Q: What surface of the bacterial small ribosomal subunit protein bS6 does this antibody Fv cover?

Target: MRKYEGMIIIDPKLEEEKIKEKIEDVKKIIEKKGKIEKIDEWGKRQLAYPIKKREEGYYLVIEFEADGSVIQDLRKHMDIGTDYLRYMFIRR

Starting Fv: VH: QVQLVQSGAEVKKPGSSVKVSCKASGGSFSLSFISWVRQAPGQGLEWMGGIFPIFREANYAQKFQGRVTITADESTSTAYMELSSLRSEDTAVYYCARESLRVEGGKEKVIWGQGTMVTVSS VL: DIQMTQSPSTLSASVGDRVTITCRASQSVSNYLAWYQQKPGKAPKLLIYKASILQSGVPSRFSGSGSGTEFTLTISSLQPDDFATYYCQQDYSFPYTFGGGTKVEIK

The two are predicted to dock like this:
């Protein structure tokens, strides 16, 4: 079990309910093999540069403990489709 | 208790470069946005640029594009601002400021370093 | 770039006065507007973020309002500790930009 910090950027054009669903998807993946310590929504902000033709993003920050395999599961999930614009995880 | 401690004052000649450090303690360095802001004597605040340490990507105000480089080192929780081709007009106090991207119950949303005086004189 | 215009640039007031400082953005910044206080020789201190949210530890005599392009900082009853320079800053769009400042002086 290792500690991770992450930032996830969700498509801001999604309906509020869909954004909520995308956040819950992330939580479910982590909770299968780990524990969420904190999750916070920084909210809608301008992107440093356009991603998938979006000028803004919905920023989510997360702290959790998990085995490294959860990072692979998260990437697999978030790389499908266009609802997640960008993400990054670092180990502490 | 989050603190930002900057490197000491510097005296530089025109044409040289300066690199100012900003070490963060407390809170998450990765889940933050670090800005660099300068203030010339008797003048207002001027945003130079900022960085998300987790992405290691910086944004710069156009005025400084090409002369400023902002970086972050996760392992030491330190951000850096390097300004090149210094001119007398670059004489200012340089501040770093950290915005927490998390909800920090009871803590300040934005914390500032103490400032670093950079004097450019021939 | 989004220009932030602050008014007035200088304000003379007495202890107990209601003080109002305005900030206008050249285009909408939604509610991504912060207010800072700065005393000579010191770093700026955050008072208000997201236009109206009071930073923890800041006295309740400070309040912020507005959205879009027009914003106001109000000090309901000026205290001796409040003589300082105040800056607004938009943090919606890069590059982030500050207003020119409002110096609040003793009358």
């Amino acid at each position: 079990m290792r500690k991770y910090e992450g930032m996830i950027i969700i498509d801001p054009k999604l309906e509020e309910e869909k954004i909520k669903e995308k956040i819950e998807d992330v939580k479910k993946i982590i909770e299968k093999k780990g524990k969420i310590e904190k999750i916070d929504e920084w909210g809608k902000r301008q992107l440093a540069y356009p991603i998938k033709k979006r000028e803004e993003g919905y920023y989510l920050v997360i702290e959790f403990e998990a085995d490294g395999s959860v990072i692979q599961d998260l990437r697999k999930h978030m790389d499908i489709g266009t609802d997640y614009l960008r993400y990054m995880f670092i180990r502490r | 208790q989050v603190q930002l401690v900057q490197s000491g004052a510097e005296v530089k000649k025109p044409g040289s470069s300066v690199k100012v450090s900003c070490k963060a303690s407390g809170g998450s360095f990765s889940l933050s946005f670090i800005s660099w802001v300068r203030q010339a004597p008797g003048q207002g605040l001027e945003w130079m640029g900022g960085i998300f340490p987790i992405f290691r990507e910086a944004n710069y105000a156009q005025k400084f594009q090409g002369r400023v480089t902002i970086t972050a080192d996760e392992s030491t929780s330190t951000a850096y601002m390097e300004l090149s081709s210094l001119r007398s007009e670059d004489t200012a106090v340089y501040y770093c400021a950290r915005e927490s991207l998390r909800v920090e119950g009871g803590k300040e949303k934005v914390i500032w370093g103490q400032g670093t005086m950079v004097t450019v004189s021939s | 770039d989004i220009q932030m215009t602050q008014s007035p640039s200088t304000l003379s007031a007495s202890v107990g006065d209601r003080v109002t400082i305005t900030c206008r953005a050249s285009q909408s910044v939604s509610n991504y507007l912060a207010w800072y206080q700065q005393k000579p020789g010191k770093a700026p201190k955050l008072l208000i973020y997201k236009a109206s949210i009071l930073q923890s530890g800041v006295p309740s005599r400070f309040s912020g309002s507005g959205s879009g392009t027009e914003f106001t900082l109000t000090i309901s009853s000026l205290q001796p500790d409040d003589f300082a320079t105040y800056y607004c800053q938009q943090d919606y769009s890069f590059p982030y930009t500050f207003g020119g400042g409002t110096k609040v002086e003793i009358k």

A: It covers a face of the beta sheet and the neighbouring loops. With each chain numbered sequentially, VH lies over a hydrophobic patch formed by the target's Met7, Ile9, Trp42, Val61, Met88 and Ile90, bordered by charged residues. VL meets the stretch from Lys44 to Leu47. All structures here are computed, and every verdict on binding comes from a prediction of the interface, not a measurement. Each candidate is compared with the parent, the best design so far.

Q: In the model, does methionine in place of VH Leu31, with asparagine in place of VL Tyr32, tighten or loosen the complex?

A: It loosens the modelled complex. Leu31, in CDR-H1, rests on the target's Glu5, Val61 and Glu63; methionine trades Glu63 for Gly6. Tyr32, in CDR-L1, hydrogen-bonds to the target's Lys44 backbone and Arg45, whereas the short asparagine only grazes Lys44. New polar contacts elsewhere apparently fail to compensate, and either mutation could be responsible.

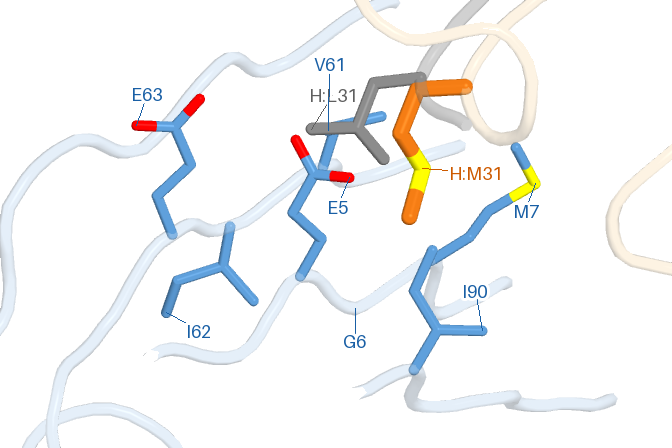
Methionine in place of VH Leu31 near target Glu5, Val61 and Glu63, with the old side chain gray, the new one orange and target residues blue. Here and below, any dashes link polar atoms that lie close in one sampled model; only those that persist from model to model count as bonds in the text.

Q: Would arginine in place of VH Leu31, with aspartate in place of VL Ser93, be expected to raise or lower binding?

A: Lower it sharply, most likely. Ser93, in CDR-L3, hydrogen-bonds to the target's Gln46 in the parent, but this candidate has no reliable pose to compare. Arginine might seem suited to the glutamates around position 31, yet it could also put a long, charged side chain against the target's Val61.

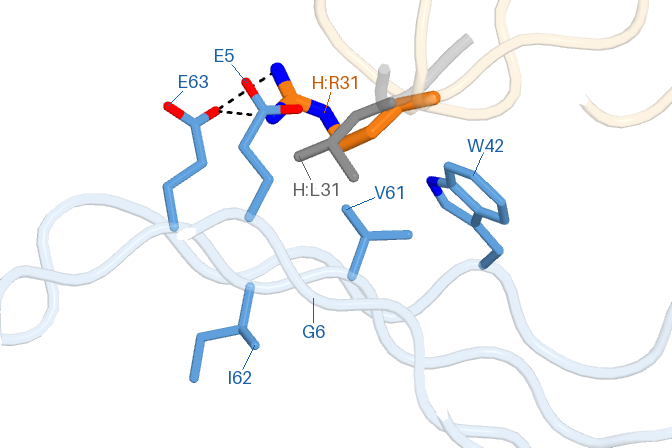
Arginine in place of VH Leu31, with target Glu5, Trp42, Val61 and Glu63.

Q: With leucine in place of VH Ile54 and aspartate in place of VL Phe94, is the candidate a stronger or weaker predicted binder?

A: Far weaker, by prediction. Ile54, in CDR-H2, nestles against the target's Gly6, Met7, Met88 and Ile90, while Phe94 touches Leu47 and bonds to Gln46 through its backbone. The model cannot place the candidate with confidence. Altered branching at 54 or a charge beside Leu47 could be the cause.

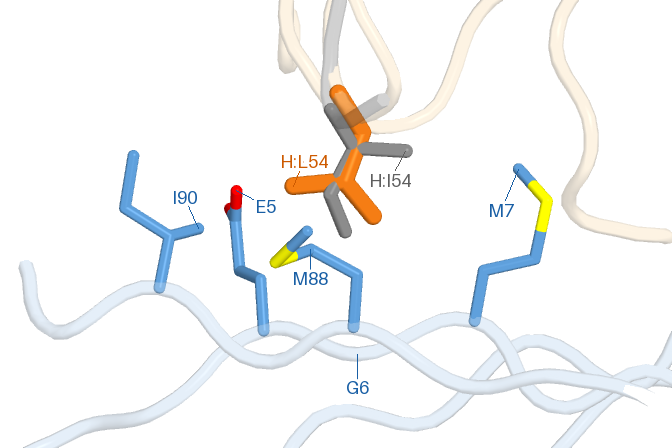
Leucine in place of VH Ile54, with target Gly6, Met7, Met88 and Ile90.

Q: Tell me plainly whether tyrosine in place of VH Leu31 helps or harms predicted binding.

A: It harms it badly. Leucine's fit against the target's Glu5, Val61 and Glu63 gives way to an uncertain pose. This mutation comes alone, so position 31 is itself sensitive, plausibly because the site cannot accommodate a large ring.

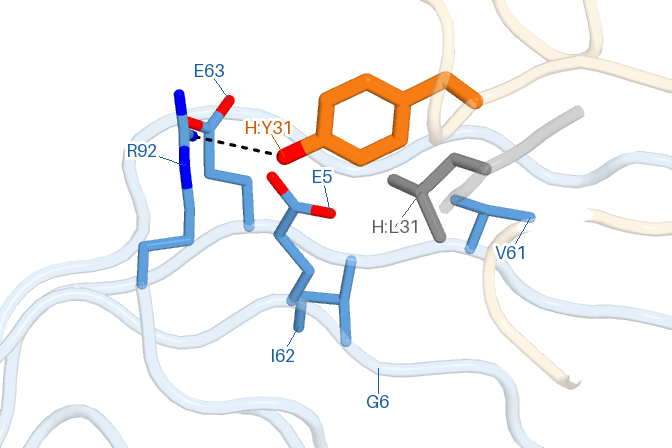
Tyrosine in place of VH Leu31, with target Glu5, Val61, Glu63 and Arg92.

Q: Up, down or flat: how does predicted binding respond to valine in place of VH Leu101 and aspartate in place of VH Val103?

A: Flat, so the parent stays. Both sit in CDR-H3. Valine at 101 still reaches the target's Met7, Trp42 and Val61. Aspartate at 103 keeps the backbone hydrogen bond to the target's Lys38 but loses contact with Asp40. VL Asp91 gains a salt bridge to the target's Arg45 as VL Tyr32 loses its bond there, so gains and losses may cancel.

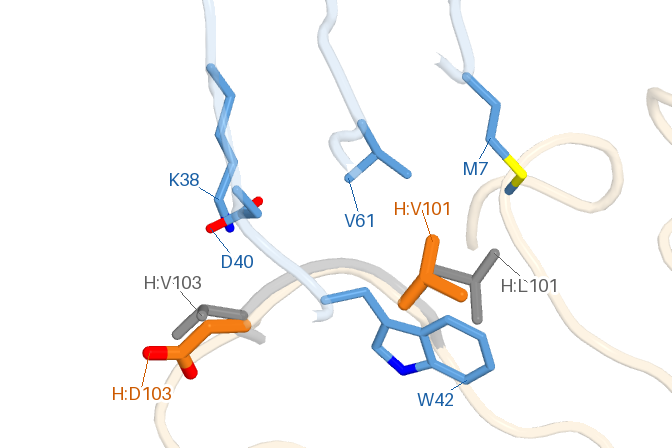
Valine in place of VH Leu101 and aspartate in place of VH Val103, with target Met7, Lys38, Asp40, Trp42 and Val61.

Q: Does arginine in place of VH Phe55, with threonine in place of VL Tyr92, tighten or loosen the computed complex?

A: It loosens it greatly. In the parent, Phe55 lies against the target's Met7, Ile9, Arg86 and Met88, and Tyr92 hydrogen-bonds to Glu56. No dependable pose emerges for the candidate. Arginine would bring positive charge to a greasy spot beside Arg86, and threonine may be too short to reach Glu56.

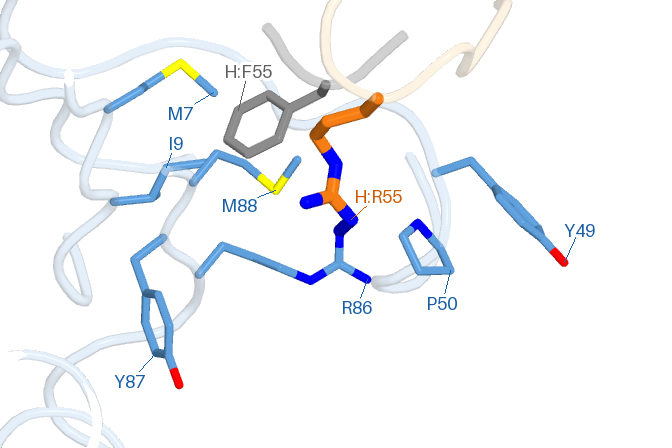
Arginine in place of VH Phe55, with target Met7, Ile9, Arg86 and Met88.

Q: Would glutamate in place of VH Val103 and alanine in place of VL Phe94 be expected to raise or lower binding?

A: Raise it, most likely, and this becomes the parent. Glutamate keeps the backbone bonds to the target's Lys38 and Asp40, though valine's packing on Asp40 goes. Alanine makes no lasting contact where phenylalanine met the target's Gln46 and Leu47. However, VL Asp91 and Tyr92 gain contacts with the target's Arg45, and VH Phe55 with Tyr87. Removing the ring may let CDR-L3 settle better, but neither mutation can be credited alone.

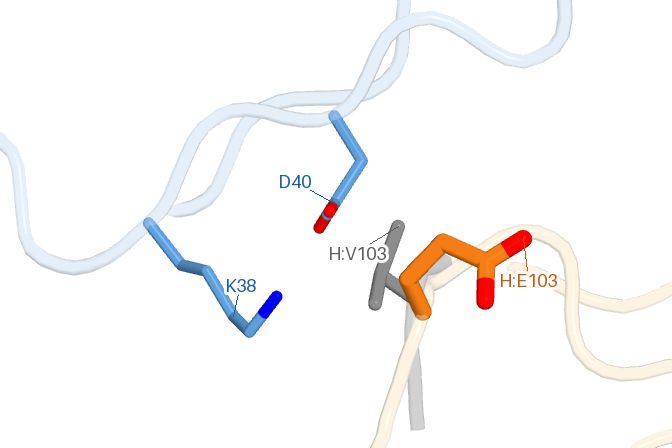
Glutamate in place of VH Val103, with target Lys38 and Asp40.

Q: Is the candidate with isoleucine in place of VH Ser30 and phenylalanine in place of VH Leu31 predicted to be stronger or weaker?

A: Much weaker, in the prediction, with no trustworthy pose. Isoleucine lacks the hydroxyl that lets Ser30 hydrogen-bond to the target's Glu5. Phenylalanine, like tyrosine earlier, may crowd the space leucine fills beside the target's Val61.

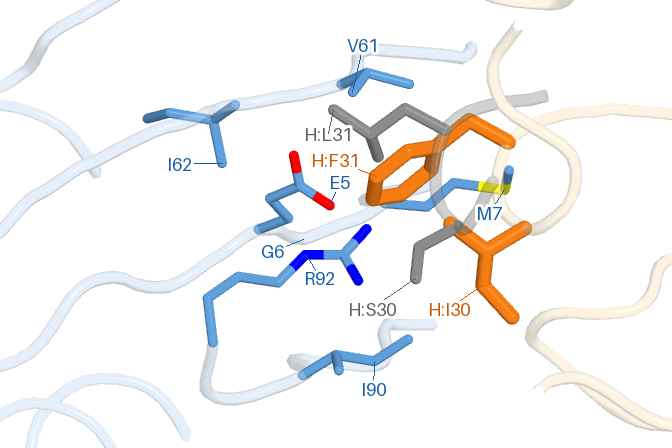
Isoleucine in place of VH Ser30 and phenylalanine in place of VH Leu31, with target Glu5, Val61 and Ile90.

Q: Does glutamine in place of VL Tyr32 help or harm modelled binding?

A: It harms it greatly. Tyrosine lies against the target's Lys44 and Arg45 and hydrogen-bonds to both; glutamine merely brushes them. VL Tyr92 also loses its packing on Arg45. Although VH gains salt bridges, they seem a poor substitute for a broad ring that supports these long side chains.

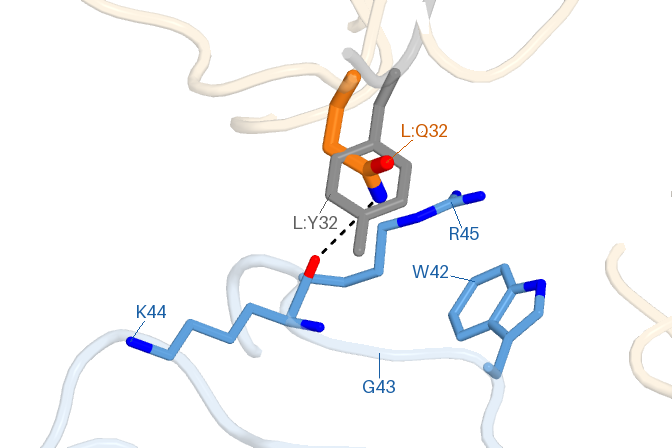
Glutamine in place of VL Tyr32, with target Trp42, Gly43, Lys44 and Arg45.

Q: Is predicted binding up, down or flat with methionine in place of VL Tyr32 and serine in place of VL Asp91?

A: Far down. Methionine keeps none of tyrosine's hold on the target's Lys44 and Arg45. Serine scarcely meets Arg45, to which Asp91 made a backbone hydrogen bond, and VL Tyr92 again loses its packing there. Hydrophobicity alone seems not to replace tyrosine, though the serine may share the blame.

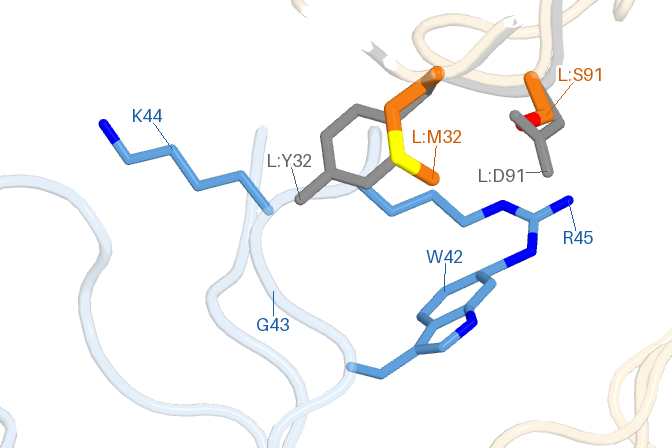
Methionine in place of VL Tyr32 and serine in place of VL Asp91, with target Trp42, Lys44 and Arg45.

Q: In the model, does glutamine in place of VH Glu57 tighten or loosen the complex?

A: It loosens the modelled complex. Glu57, in CDR-H2, forms a salt bridge with the target's Arg86. Glutamine, similar in size but neutral, gives that up and leans on the target's Tyr49, which suggests that the charge matters.

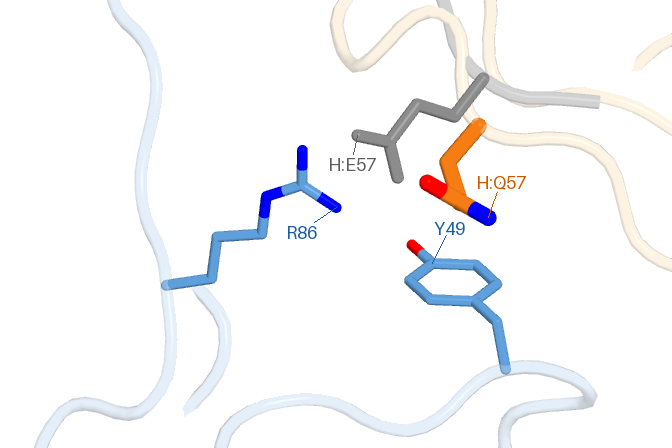
Glutamine in place of VH Glu57, with target Tyr49 and Arg86.

Q: Would tyrosine in place of VH Glu57 be expected to raise or lower binding?

A: Lower it steeply, most likely. The Arg86 salt bridge disappears, and the ring reaches the target's Met7, Ile9, Ala48 and Tyr59. The pose moves, taking VH Leu31 off the target's Val61 and Glu63, and VH Ile54 off Gly6. The new packing appears to come at the expense of the existing fit.

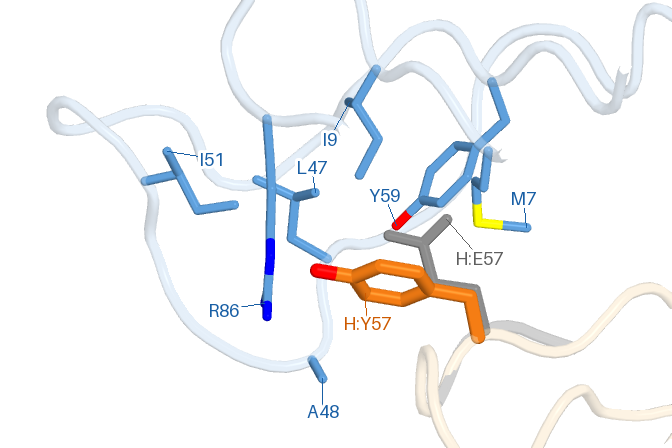
Tyrosine in place of VH Glu57, with the old binder overlaid on the new pose near target Met7, Ile9, Ala48, Tyr59 and Arg86.

Q: Do isoleucine in place of VH Leu31 and phenylalanine in place of VH Ile54 make a stronger or weaker predicted binder?

A: A far weaker one, with no firmly predicted pose. In the parent, these residues cover adjacent parts of the target's sheet, around Val61 and Met88 respectively. Both replacements are hydrophobic, so shape is the likelier problem, whether different branching at 31 or added bulk at 54.

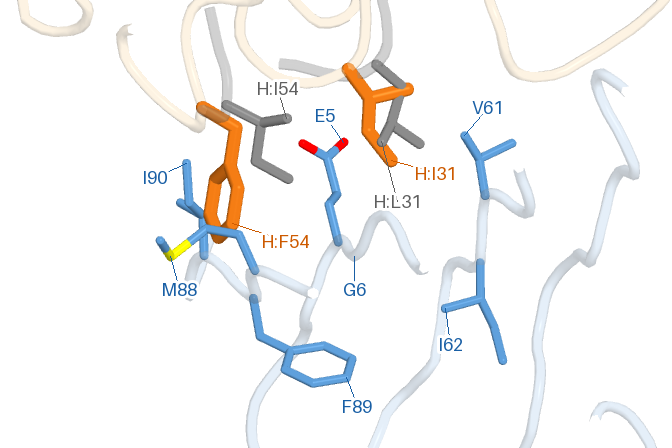
Isoleucine in place of VH Leu31 and phenylalanine in place of VH Ile54, overlaid on the parent's pose near target Glu5, Val61, Met88 and Ile90.

Q: Tell me whether arginine in place of VH Leu31, with glycine in place of VL Ser93, helps or harms predicted binding.

A: It harms it severely, and the pose is again unresolved. Glycine removes the side chain with which Ser93 touches the target's Gln46. Arginine now fares poorly with two different partners, which casts suspicion on it as a replacement for leucine beside the target's Val61, without isolating its effect.

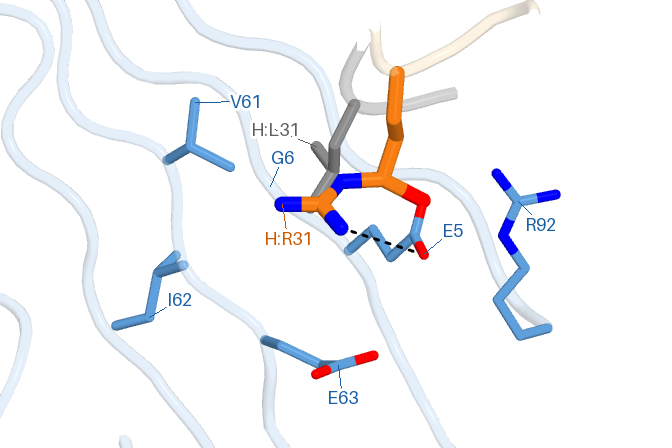
Arginine in place of VH Leu31, with target Glu5, Val61, Glu63 and Arg92.

Q: Up, down or flat: what is predicted for glutamine in place of VH Glu108 and phenylalanine in place of VL Tyr96?

A: Up, and both mutations pass into the new parent. Position 108, in CDR-H3, has no stable target contact before or after. Tyr96, in CDR-L3, only skims the target's Trp42, whereas phenylalanine packs against Leu47, and VL Tyr92 gains a hydrogen bond to Gln46. Dropping the hydroxyl may suit this nonpolar spot, though an indirect effect of the charge lost at 108 remains possible.

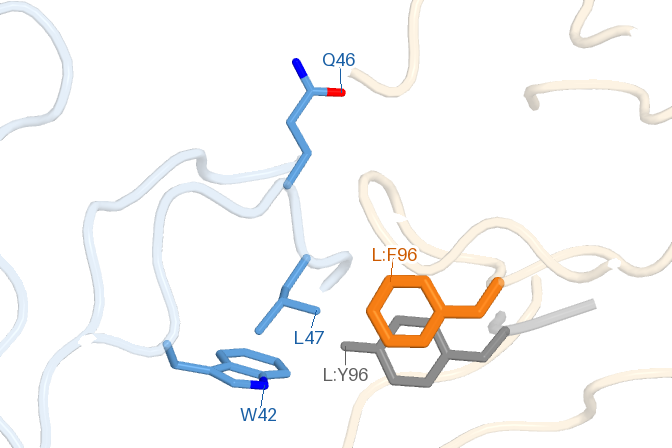
Phenylalanine in place of VL Tyr96, with target Trp42, Gln46 and Leu47.

Q: Does aspartate in place of VH Glu103 tighten or loosen the modelled complex?

A: It tightens it in the model, and is carried forward. The backbone bonds to the target's Lys38 and Asp40 persist. However, aspartate sits near the like charge of Asp40, and VL Ala94 loses a backbone bond to the target's Arg54, so the contacts do not explain the gain.

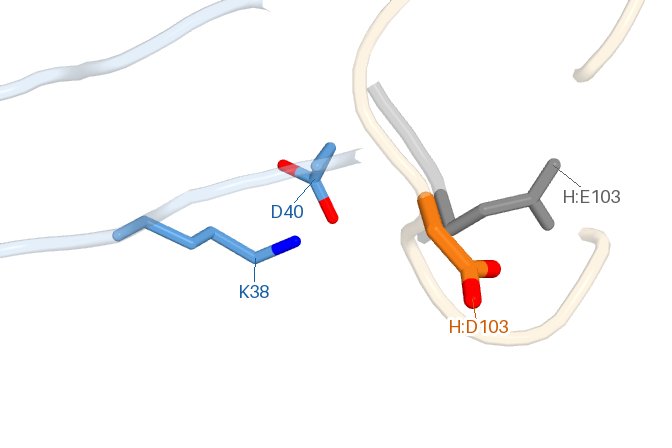
Aspartate in place of VH Glu103, with target Lys38 and Asp40.

Q: Which design comes out best overall?

A: That last candidate, which is predicted to bind far better than the starting Fv, with a confidently modelled interface. It carries VH Asp103 and Gln108, and VL Ala94 and Phe96. In this complex, Ala94 does touch the target's Leu47 and pairs its backbone with that of Gln46.

Final Fv: VH: QVQLVQSGAEVKKPGSSVKVSCKASGGSFSLSFISWVRQAPGQGLEWMGGIFPIFREANYAQKFQGRVTITADESTSTAYMELSSLRSEDTAVYYCARESLRDEGGKQKVIWGQGTMVTVSS VL: DIQMTQSPSTLSASVGDRVTITCRASQSVSNYLAWYQQKPGKAPKLLIYKASILQSGVPSRFSGSGSGTEFTLTISSLQPDDFATYYCQQDYSAPFTFGGGTKVEIK

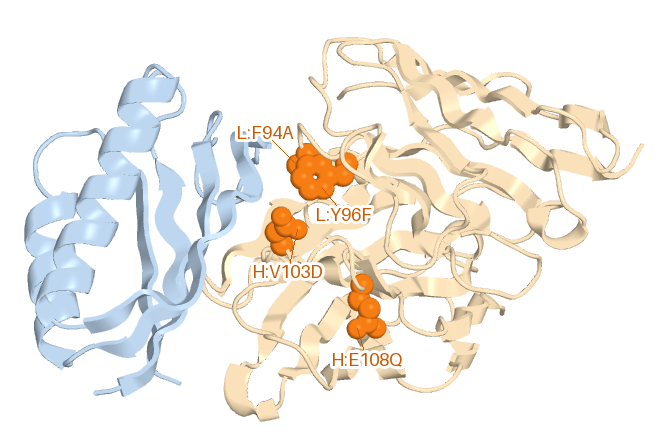
The final complex, with the target pale blue, the binder pale orange and side chains that differ from the start as orange spheres.

Q: What does this target want from a binder?

A: The predictions favor closely fitting hydrophobic side chains over the sheet: VH Leu31, Phe52, Ile54, Phe55 and Leu101, with valine apparently tolerated at 101. At the rim, they favor an acid at VH 57 facing the target's Arg86, and the best design keeps VH Arg102 paired with Glu63. VH 103 bonds to the target's Lys38 and Asp40 through its backbone, with aspartate preferred to glutamate.

In VL, they favor tyrosine at 32 against the target's Lys44 and Arg45. The best design also keeps VL Asp91, Tyr92 and Ser93 along the target's Arg45 and Gln46, with small Ala94 and nonpolar Phe96 beside Leu47, although those last two each arrive with another mutation.

The predictions argue against rings or arginine at VH 31, removing the charge at VH 57, and nonaromatic replacements for VL Tyr32. Even conservative swaps at VH 31 and 54 call for caution, since every candidate that changes either is predicted to bind less well.